Biochemist: The target is a bacterial DUF2703 domain-containing protein, possibly just one domain of it: MTLLVIRHASPSAPRPQLPAQLSGHRVLCSDCASLSEVRQCLCQPQARSADWVLLDVGTADEAQWQAEGGALQAALERLPAQYIELQARSEPGLDARLRLQHGPAAVVVDQRSQQAGYPLSLAIVGRRLAQEG

The starting design is a 73-residue minibinder: SLFREMEENSRFARNTLKRRFPKYDVAIRAEIKGGVRLNVEITPTKAAIAAGLDLPPMGVRVTFPPGFVFPDQ

Co-folded model of the target and the binder:
């Protein structure tokens, strides 16, 4: 039983402090340097067996979105888990870039420093996991 | 109901963020925009300011699409 955090960030960015467990679920983190790596992570067995995914979308230029958007959309539509979309303030949401029929359970947008988005996203997942059982 | 979920989500978010950031106050403005949206402001406490701490304010917005957050029983 796992929560998978998919973190799209530069290698130099500070990693968020993540608990080892959340509502009895192990918390695992995959670091991705590109939208292509995010898509690959979403297709791996670890993501496909997770109970929840926290997707920290990060930043990508328009060329990456144009090249990878369709494949990323397909990977999200096939994801068995529910997921939280975490965004920085300056980024358009996935609904502006993709046409998702299976959208996120919530969209969390950090408005200033990226210190509050992770705790709030984890709290949302933790409450959902407690309700599910 | 959306109002109950709005209250539950606000309380849970406030308690979580206050516990995580004890030198800050957490204020939540909730609204219904098809689903529930929480606008969260996280500002240093009076005690932190009086102590001379230079803590930046933080903010986060969460949007729950209709039908995905807490289905009615």
């Amino acid at each position: 039983m796992t929560l998978l955090v998919i973190r799209h960030a530069s290698p130099s960015a500070p990693r968020p402090q993540l608990p080892a467990q959340l509502s009895g679920h192990r918390v695992l983190c995959s670091d991705c340097a590109s939208l292509s790596e995010v898509r690959q992570c979403l297709c791996q067995p670890q993501a496909r067996s997770a109970d929840w995914v926290l997707l920290d979308v990060g930043t990508a230029d328009e060329a990456q979105w144009q090249a990878e958007g369709g494949a990323l959309q397909a990977a999200l539509e096939r994801l068995p888990a529910q997921y939280i979309e975490l965004q920085a303030r300056s980024e358009p949401g996935l609904d502006a870039r993709l046409r998702l029929q299976h959208g996120p359970a919530a969209v969390v947008v950090d408005q200033r420093s990226q210190q509050a988005g992770y705790p709030l996203s984890l709290a949302i997942v933790g409450r959902r996991l407690a309700q599910e059982g | 109901s959306l109002f109950r979920e709005m209250e539950e989500n606000s309380r849970f978010a406030r308690n979580t963020l206050k516990r995580r950031f004890p030198k800050y106050d957490v204020a939540i403005r909730a609204e219904i925009k098809g689903g529930v949206r929480l606008n969260v402001e996280i500002t240093p406490t009076k005690a932190a300011i009086a102590a001379g701490l230079d803590l930046p304010p933080m903010g986060v917005r969460v949007t729950f699409p209709p039908g995905f957050v807490f289905p009615d029983q």

Where do the two meet?

Structural biologist: The binder's third strand pairs with a target strand, making backbone hydrogen bonds from binder G59, R61 and T63 to target Q111, V109 and V107. Alongside lies a target helix bearing A116, P119, L120, A123, I124 and R127. The binder covers this mostly nonpolar surface with side chains from its third strand, first helix and loops. All the structures and binding effects we discuss are computed rather than measured, and could be mistaken.

Biochemist: The first round mutates the binder with F70→L. Does that leave the target bound more firmly?

Structural biologist: Yes, more firmly, according to the prediction. In this loop, phenylalanine rests against target R127, whereas leucine reaches I124 and R128 as well. The backbone of neighboring binder P71 also gains a hydrogen bond to target R127. The smaller, branched side chain probably fits better between the isoleucine and the arginines' hydrocarbon stems. This becomes the working design, on which the next mutation is made.

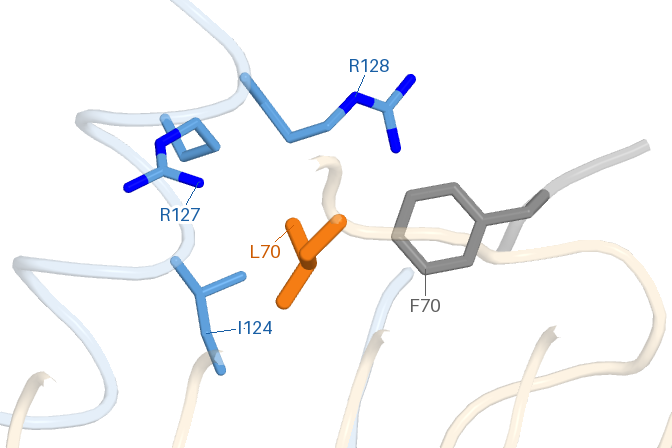
F70→L beside target I124, R127 and R128, with the old binder laid onto the new pose, the old side chain gray, the new one orange and target residues blue. These views use one predicted model apiece and draw its polar contacts as dashes; the text counts only contacts that most of the models share.

Biochemist: With L17→I, does the binder become less sticky toward the target?

Structural biologist: No, it is predicted to be about equally sticky. From the first helix, either isomer only grazes target A116 and L120, so moving the branch point presumably matters little. Binder T16 picks up a contact with target L120, without evident benefit. We keep L17.

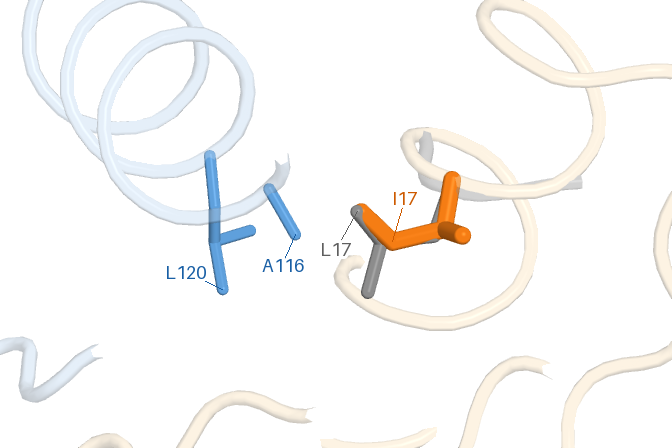
L17→I near target A116 and L120.

Biochemist: Is Q73→N an upgrade?

Structural biologist: No, more of a sidegrade in predicted binding. The binder's last residue brushes target R127 both before and after its amide side chain is shortened, so there seems little to gain or lose. Q73 stays.

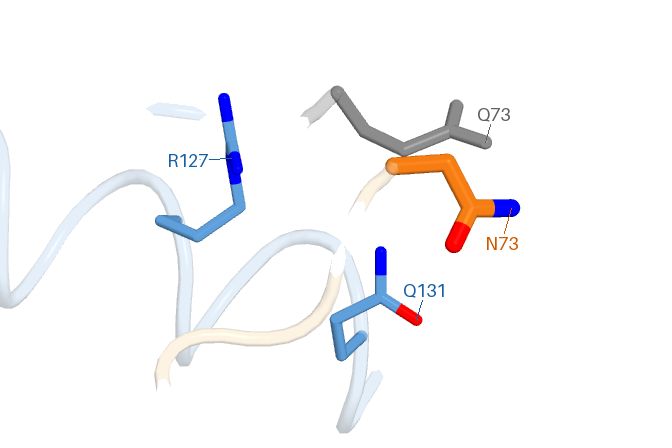
Q73→N with target R127 and Q131.

Biochemist: Does G59→T improve complementarity at the interface?

Structural biologist: No, modelled binding is essentially unchanged. This third-strand position keeps its backbone hydrogen bond to target Q111, and threonine adds packing against the same residue. Threonine generally suits strands, but the extra contact brings no clear advantage here, and we retain glycine.

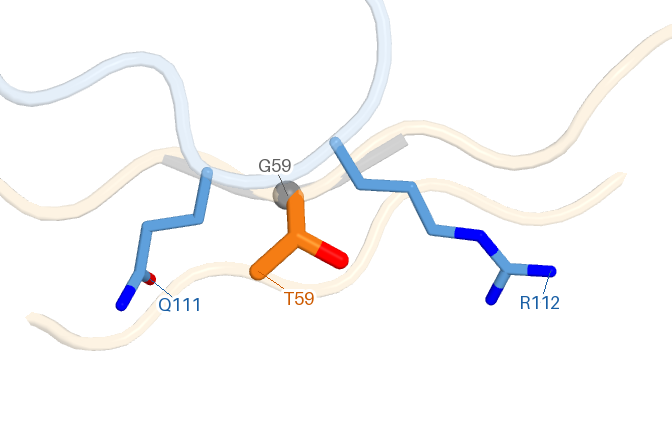
G59→T beside target Q111 and R112.

Biochemist: Could G59→A weaken the interaction?

Structural biologist: Unlikely; it is expected to stay similar. Alanine preserves the backbone bond and adds contact with target Q111 and R112. Since glycine, threonine and alanine fare alike, I infer that this position contributes mainly through its backbone. G59 remains.

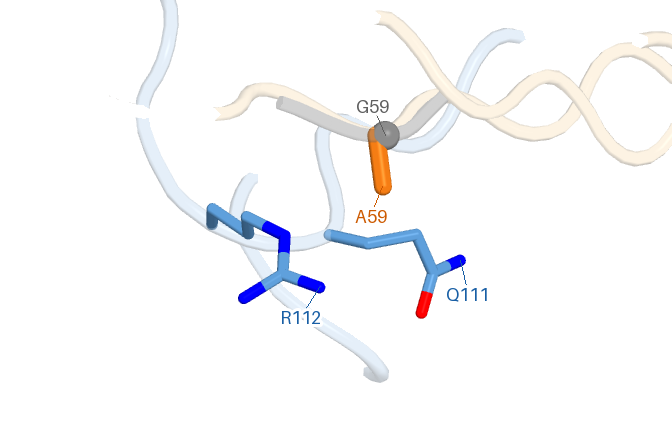
G59→A beside target Q111 and R112.

Biochemist: I'm curious whether V62→I holds the target more firmly than the working design does.

Structural biologist: No, about as firmly, by the prediction. Valine on the third strand touches both V108 on the target's strand and L120 on its helix. Isoleucine keeps the L120 contact but gives up V108. The extra carbon appears to be tolerated without improving the fit, so valine stays.

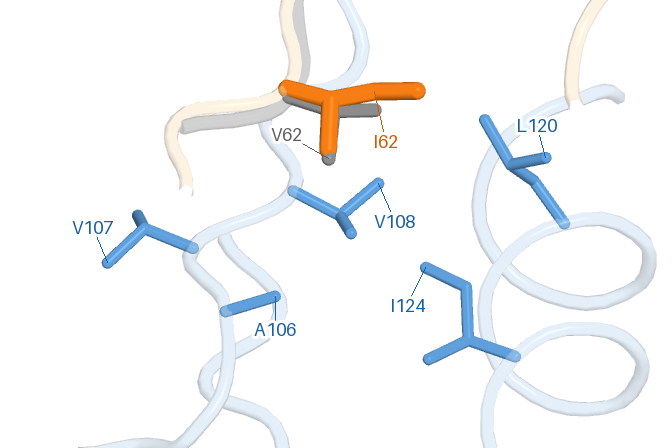
V62→I among target A106, V107, V108, L120 and I124.

Biochemist: Does R61→F make the binder less sticky?

Structural biologist: No, its computed stickiness is much the same. Both residues make the strand's backbone bond to target V109 and lean on Q111, and the ring adds packing against V109. Elsewhere, binder L17 settles against target L120, and binder F68 against target W52. These additions bring no clear gain, though the positive charge seems dispensable too. We keep R61.

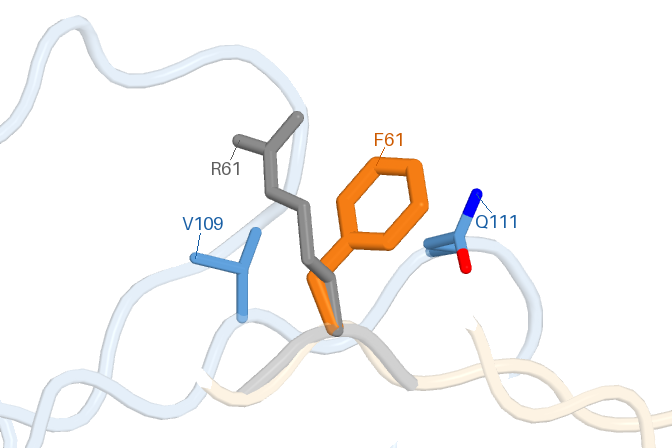
R61→F next to target V109 and Q111.

Biochemist: Is A13→V an upgrade?

Structural biologist: Yes, a predicted upgrade. Alanine in the first helix scarcely reaches target L120, while valine's two extra methyl groups bring it snugly against that leucine. This plausibly fills out the nonpolar cluster that binder V60 and V62 already form around it. Binder F68 also meets target W52, but that happened in the previous round without benefit, so the valine's own packing is the likelier cause. V13 joins L70 in the working design.

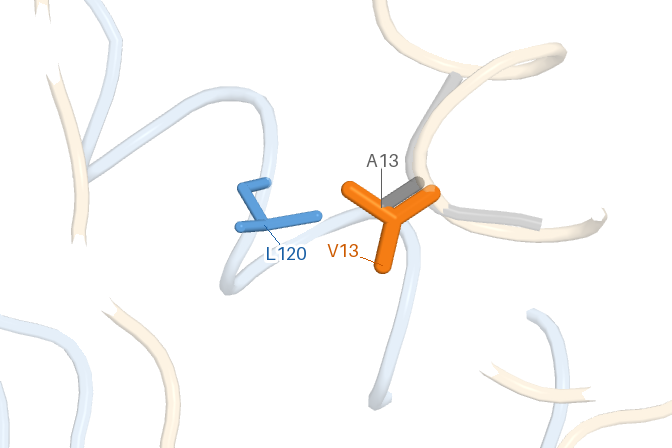
A13→V beside target L120.

Biochemist: Does T63→I make the two surfaces fit better?

Structural biologist: No, predicted binding stays level. Isoleucine retains the strand's backbone bond to target V107 and adds nonpolar contact with it. However, binder F21 comes away from target P119, binder V62 comes away from target V108, and a salt bridge between binder E41 and target R112 is lost. The gain and losses may cancel. T63 is retained.

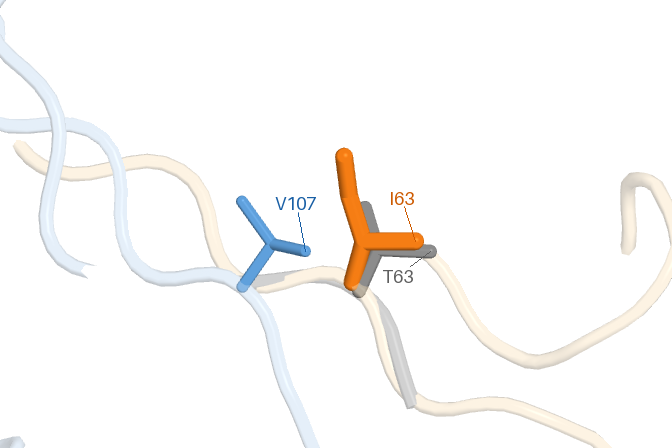
T63→I next to target V107.

Biochemist: Could P56→A weaken the interaction?

Structural biologist: Unlikely; the modelled strength is similar. Neither residue makes a lasting target contact from this loop in this round, and the loop apparently tolerates losing proline's rigid ring. We stay with P56.

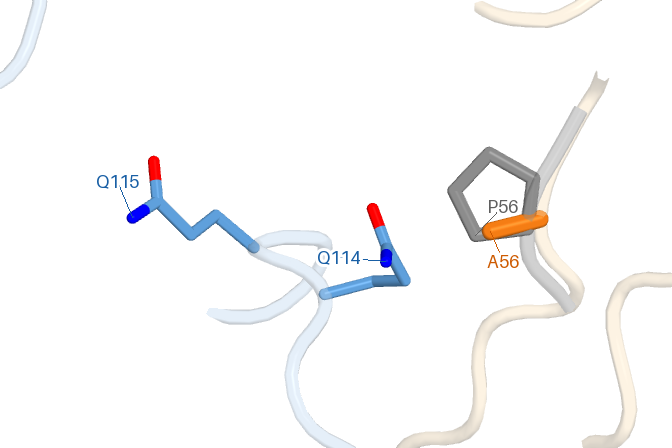
P56→A with target Q114 and Q115.

Biochemist: Would Q73→K leave the target more firmly bound?

Structural biologist: No, the expected grip is about the same. Lysine, like glutamine, only skims target R127. A positive charge near arginine could be repelled, but at the tip of the chain it can probably keep its distance. The mutation is set aside.

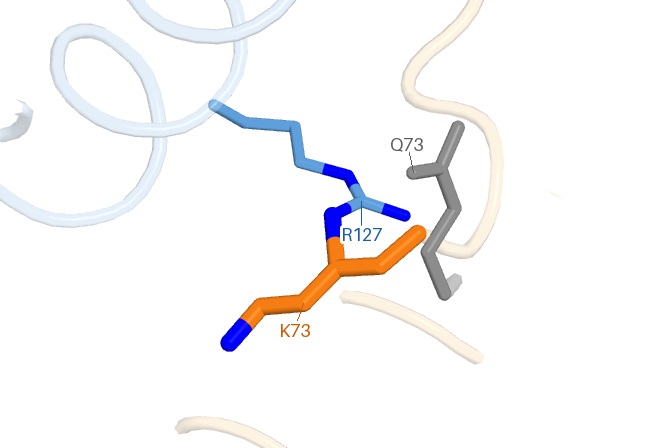
Q73→K near target R127.

Biochemist: And with R19→K, does the binder lose stickiness?

Structural biologist: No, it is predicted to stick about equally well. This first-helix position has no persistent contact with the target as either arginine or lysine, and the swap conserves the charge. R19 stays.

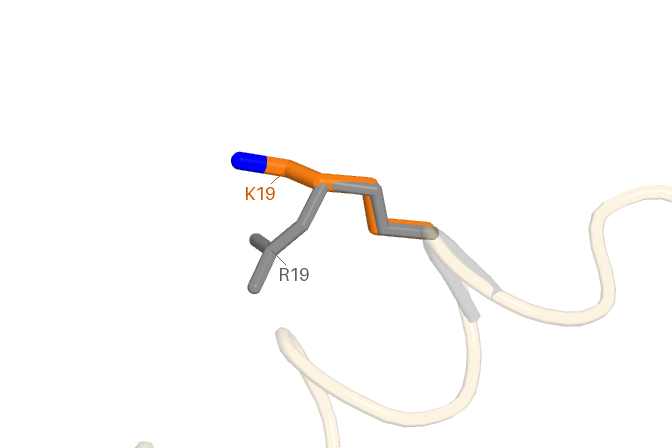
R19→K, with no target residue close enough to be drawn.

Biochemist: Is V60→E an upgrade?

Structural biologist: No, a large downgrade in predicted binding. Valine points from the third strand onto target A116 and L120. Glutamate still touches both, and even hydrogen-bonds to the backbone of target G117, but it brings a negative charge into a nonpolar patch and close to target D110. Stripping water from a carboxylate near a like charge probably costs far more than that bond returns.

Binder F21 also loses target P119, and binder E41 and P57 both lose target R112. The F21 and E41 contacts disappeared with T63→I too, at no net cost, which points to the charge as the main problem. We keep V60.

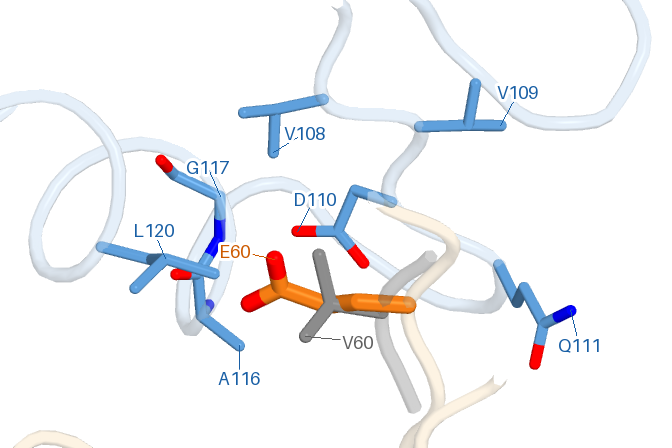
V60→E among target residues including D110, A116, G117 and L120.

Biochemist: Does D72→E improve complementarity?

Structural biologist: No, computed binding hardly moves. A longer acidic side chain in the binder's tail could in principle form a salt bridge with target R127, but glutamate makes only the glancing contact that aspartate does. D72 remains.

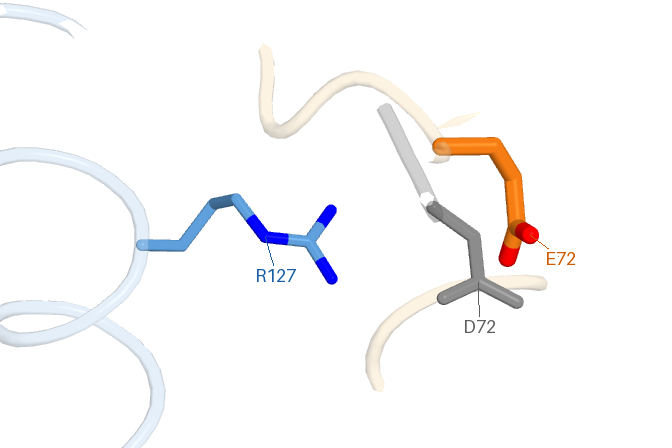
D72→E near target R127.

Biochemist: Could Q73→E weaken the interaction?

Structural biologist: Unlikely; it is predicted to hold steady. Despite its opposite charge, glutamate engages target R127 no more than glutamine does. Binder F21 and F68 lose their respective contacts with target P119 and W52, with no apparent penalty. Neutral, positive and negative residues all fare alike at this position, and we leave it as Q73.

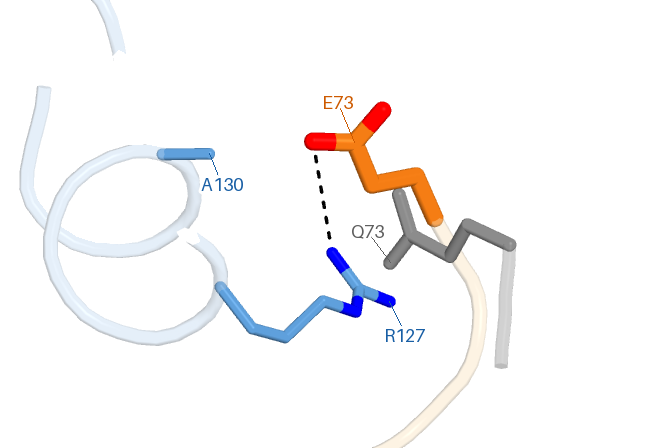
Q73→E with target R127 and A130.

Biochemist: I'm curious whether P65→R leaves the target bound more firmly than the working design does.

Structural biologist: Yes, more firmly, in the prediction. Proline sits just past the third strand, resting on target A105. Arginine keeps that contact and adds a backbone-to-backbone hydrogen bond with A105, along with hydrogen bonds to target Q82 and the backbone of target G103. Proline has no backbone NH to donate, so replacing it may extend the strand pairing, while the long side chain reaches new polar partners. This one mutation cannot separate those effects. R65 is carried forward.

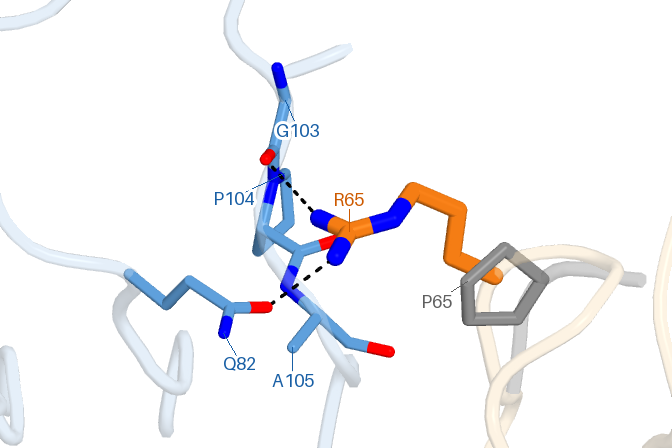
P65→R among target Q82, G103, P104 and A105.

Biochemist: Which design comes out best overall?

Structural biologist: The one combining F70→L, A13→V and P65→R. It is predicted to bind far better than the start, and its interface is modelled with confidence. Its sequence is: SLFREMEENSRFVRNTLKRRFPKYDVAIRAEIKGGVRLNVEITPTKAAIAAGLDLPPMGVRVTFRPGFVLPDQ

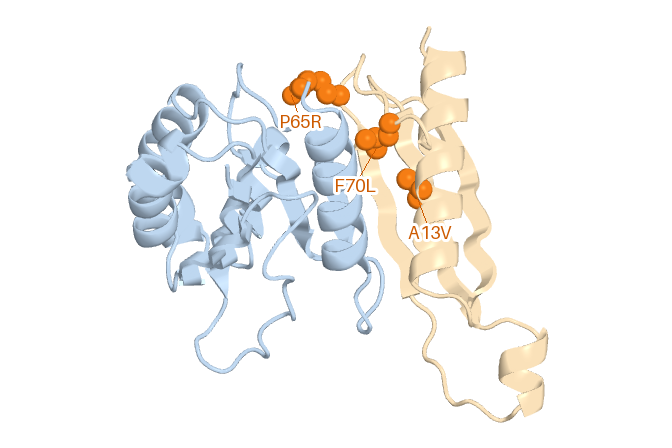
The whole final complex, with the target pale blue, the binder pale orange and the changed side chains V13, R65 and L70 as orange spheres.

Biochemist: So what does this target want from a binder?

Structural biologist: The predictions favor a paired strand with closely fitted nonpolar side chains beside it. Binder positions 59, 61 and 63 bond through their backbones to target Q111, V109 and V107, and tolerate the substitutions tried. Arginine in place of proline at binder position 65 continues the pairing to target A105 and reaches Q82 and G103.

Against the target helix, they favor compact hydrophobic residues at binder positions 13, 60 and 62, gathered around target L120. Farther along, the rings of binder F12, F64 and F68 cover target I124, and leucine is preferred to phenylalanine at binder position 70, against target I124, R127 and R128.

The thing to avoid is a negative charge at binder position 60, in the nonpolar patch near target D110. The swaps tried at binder positions 17, 19, 56, 72 and 73, where contact is light or absent, offer little predicted gain.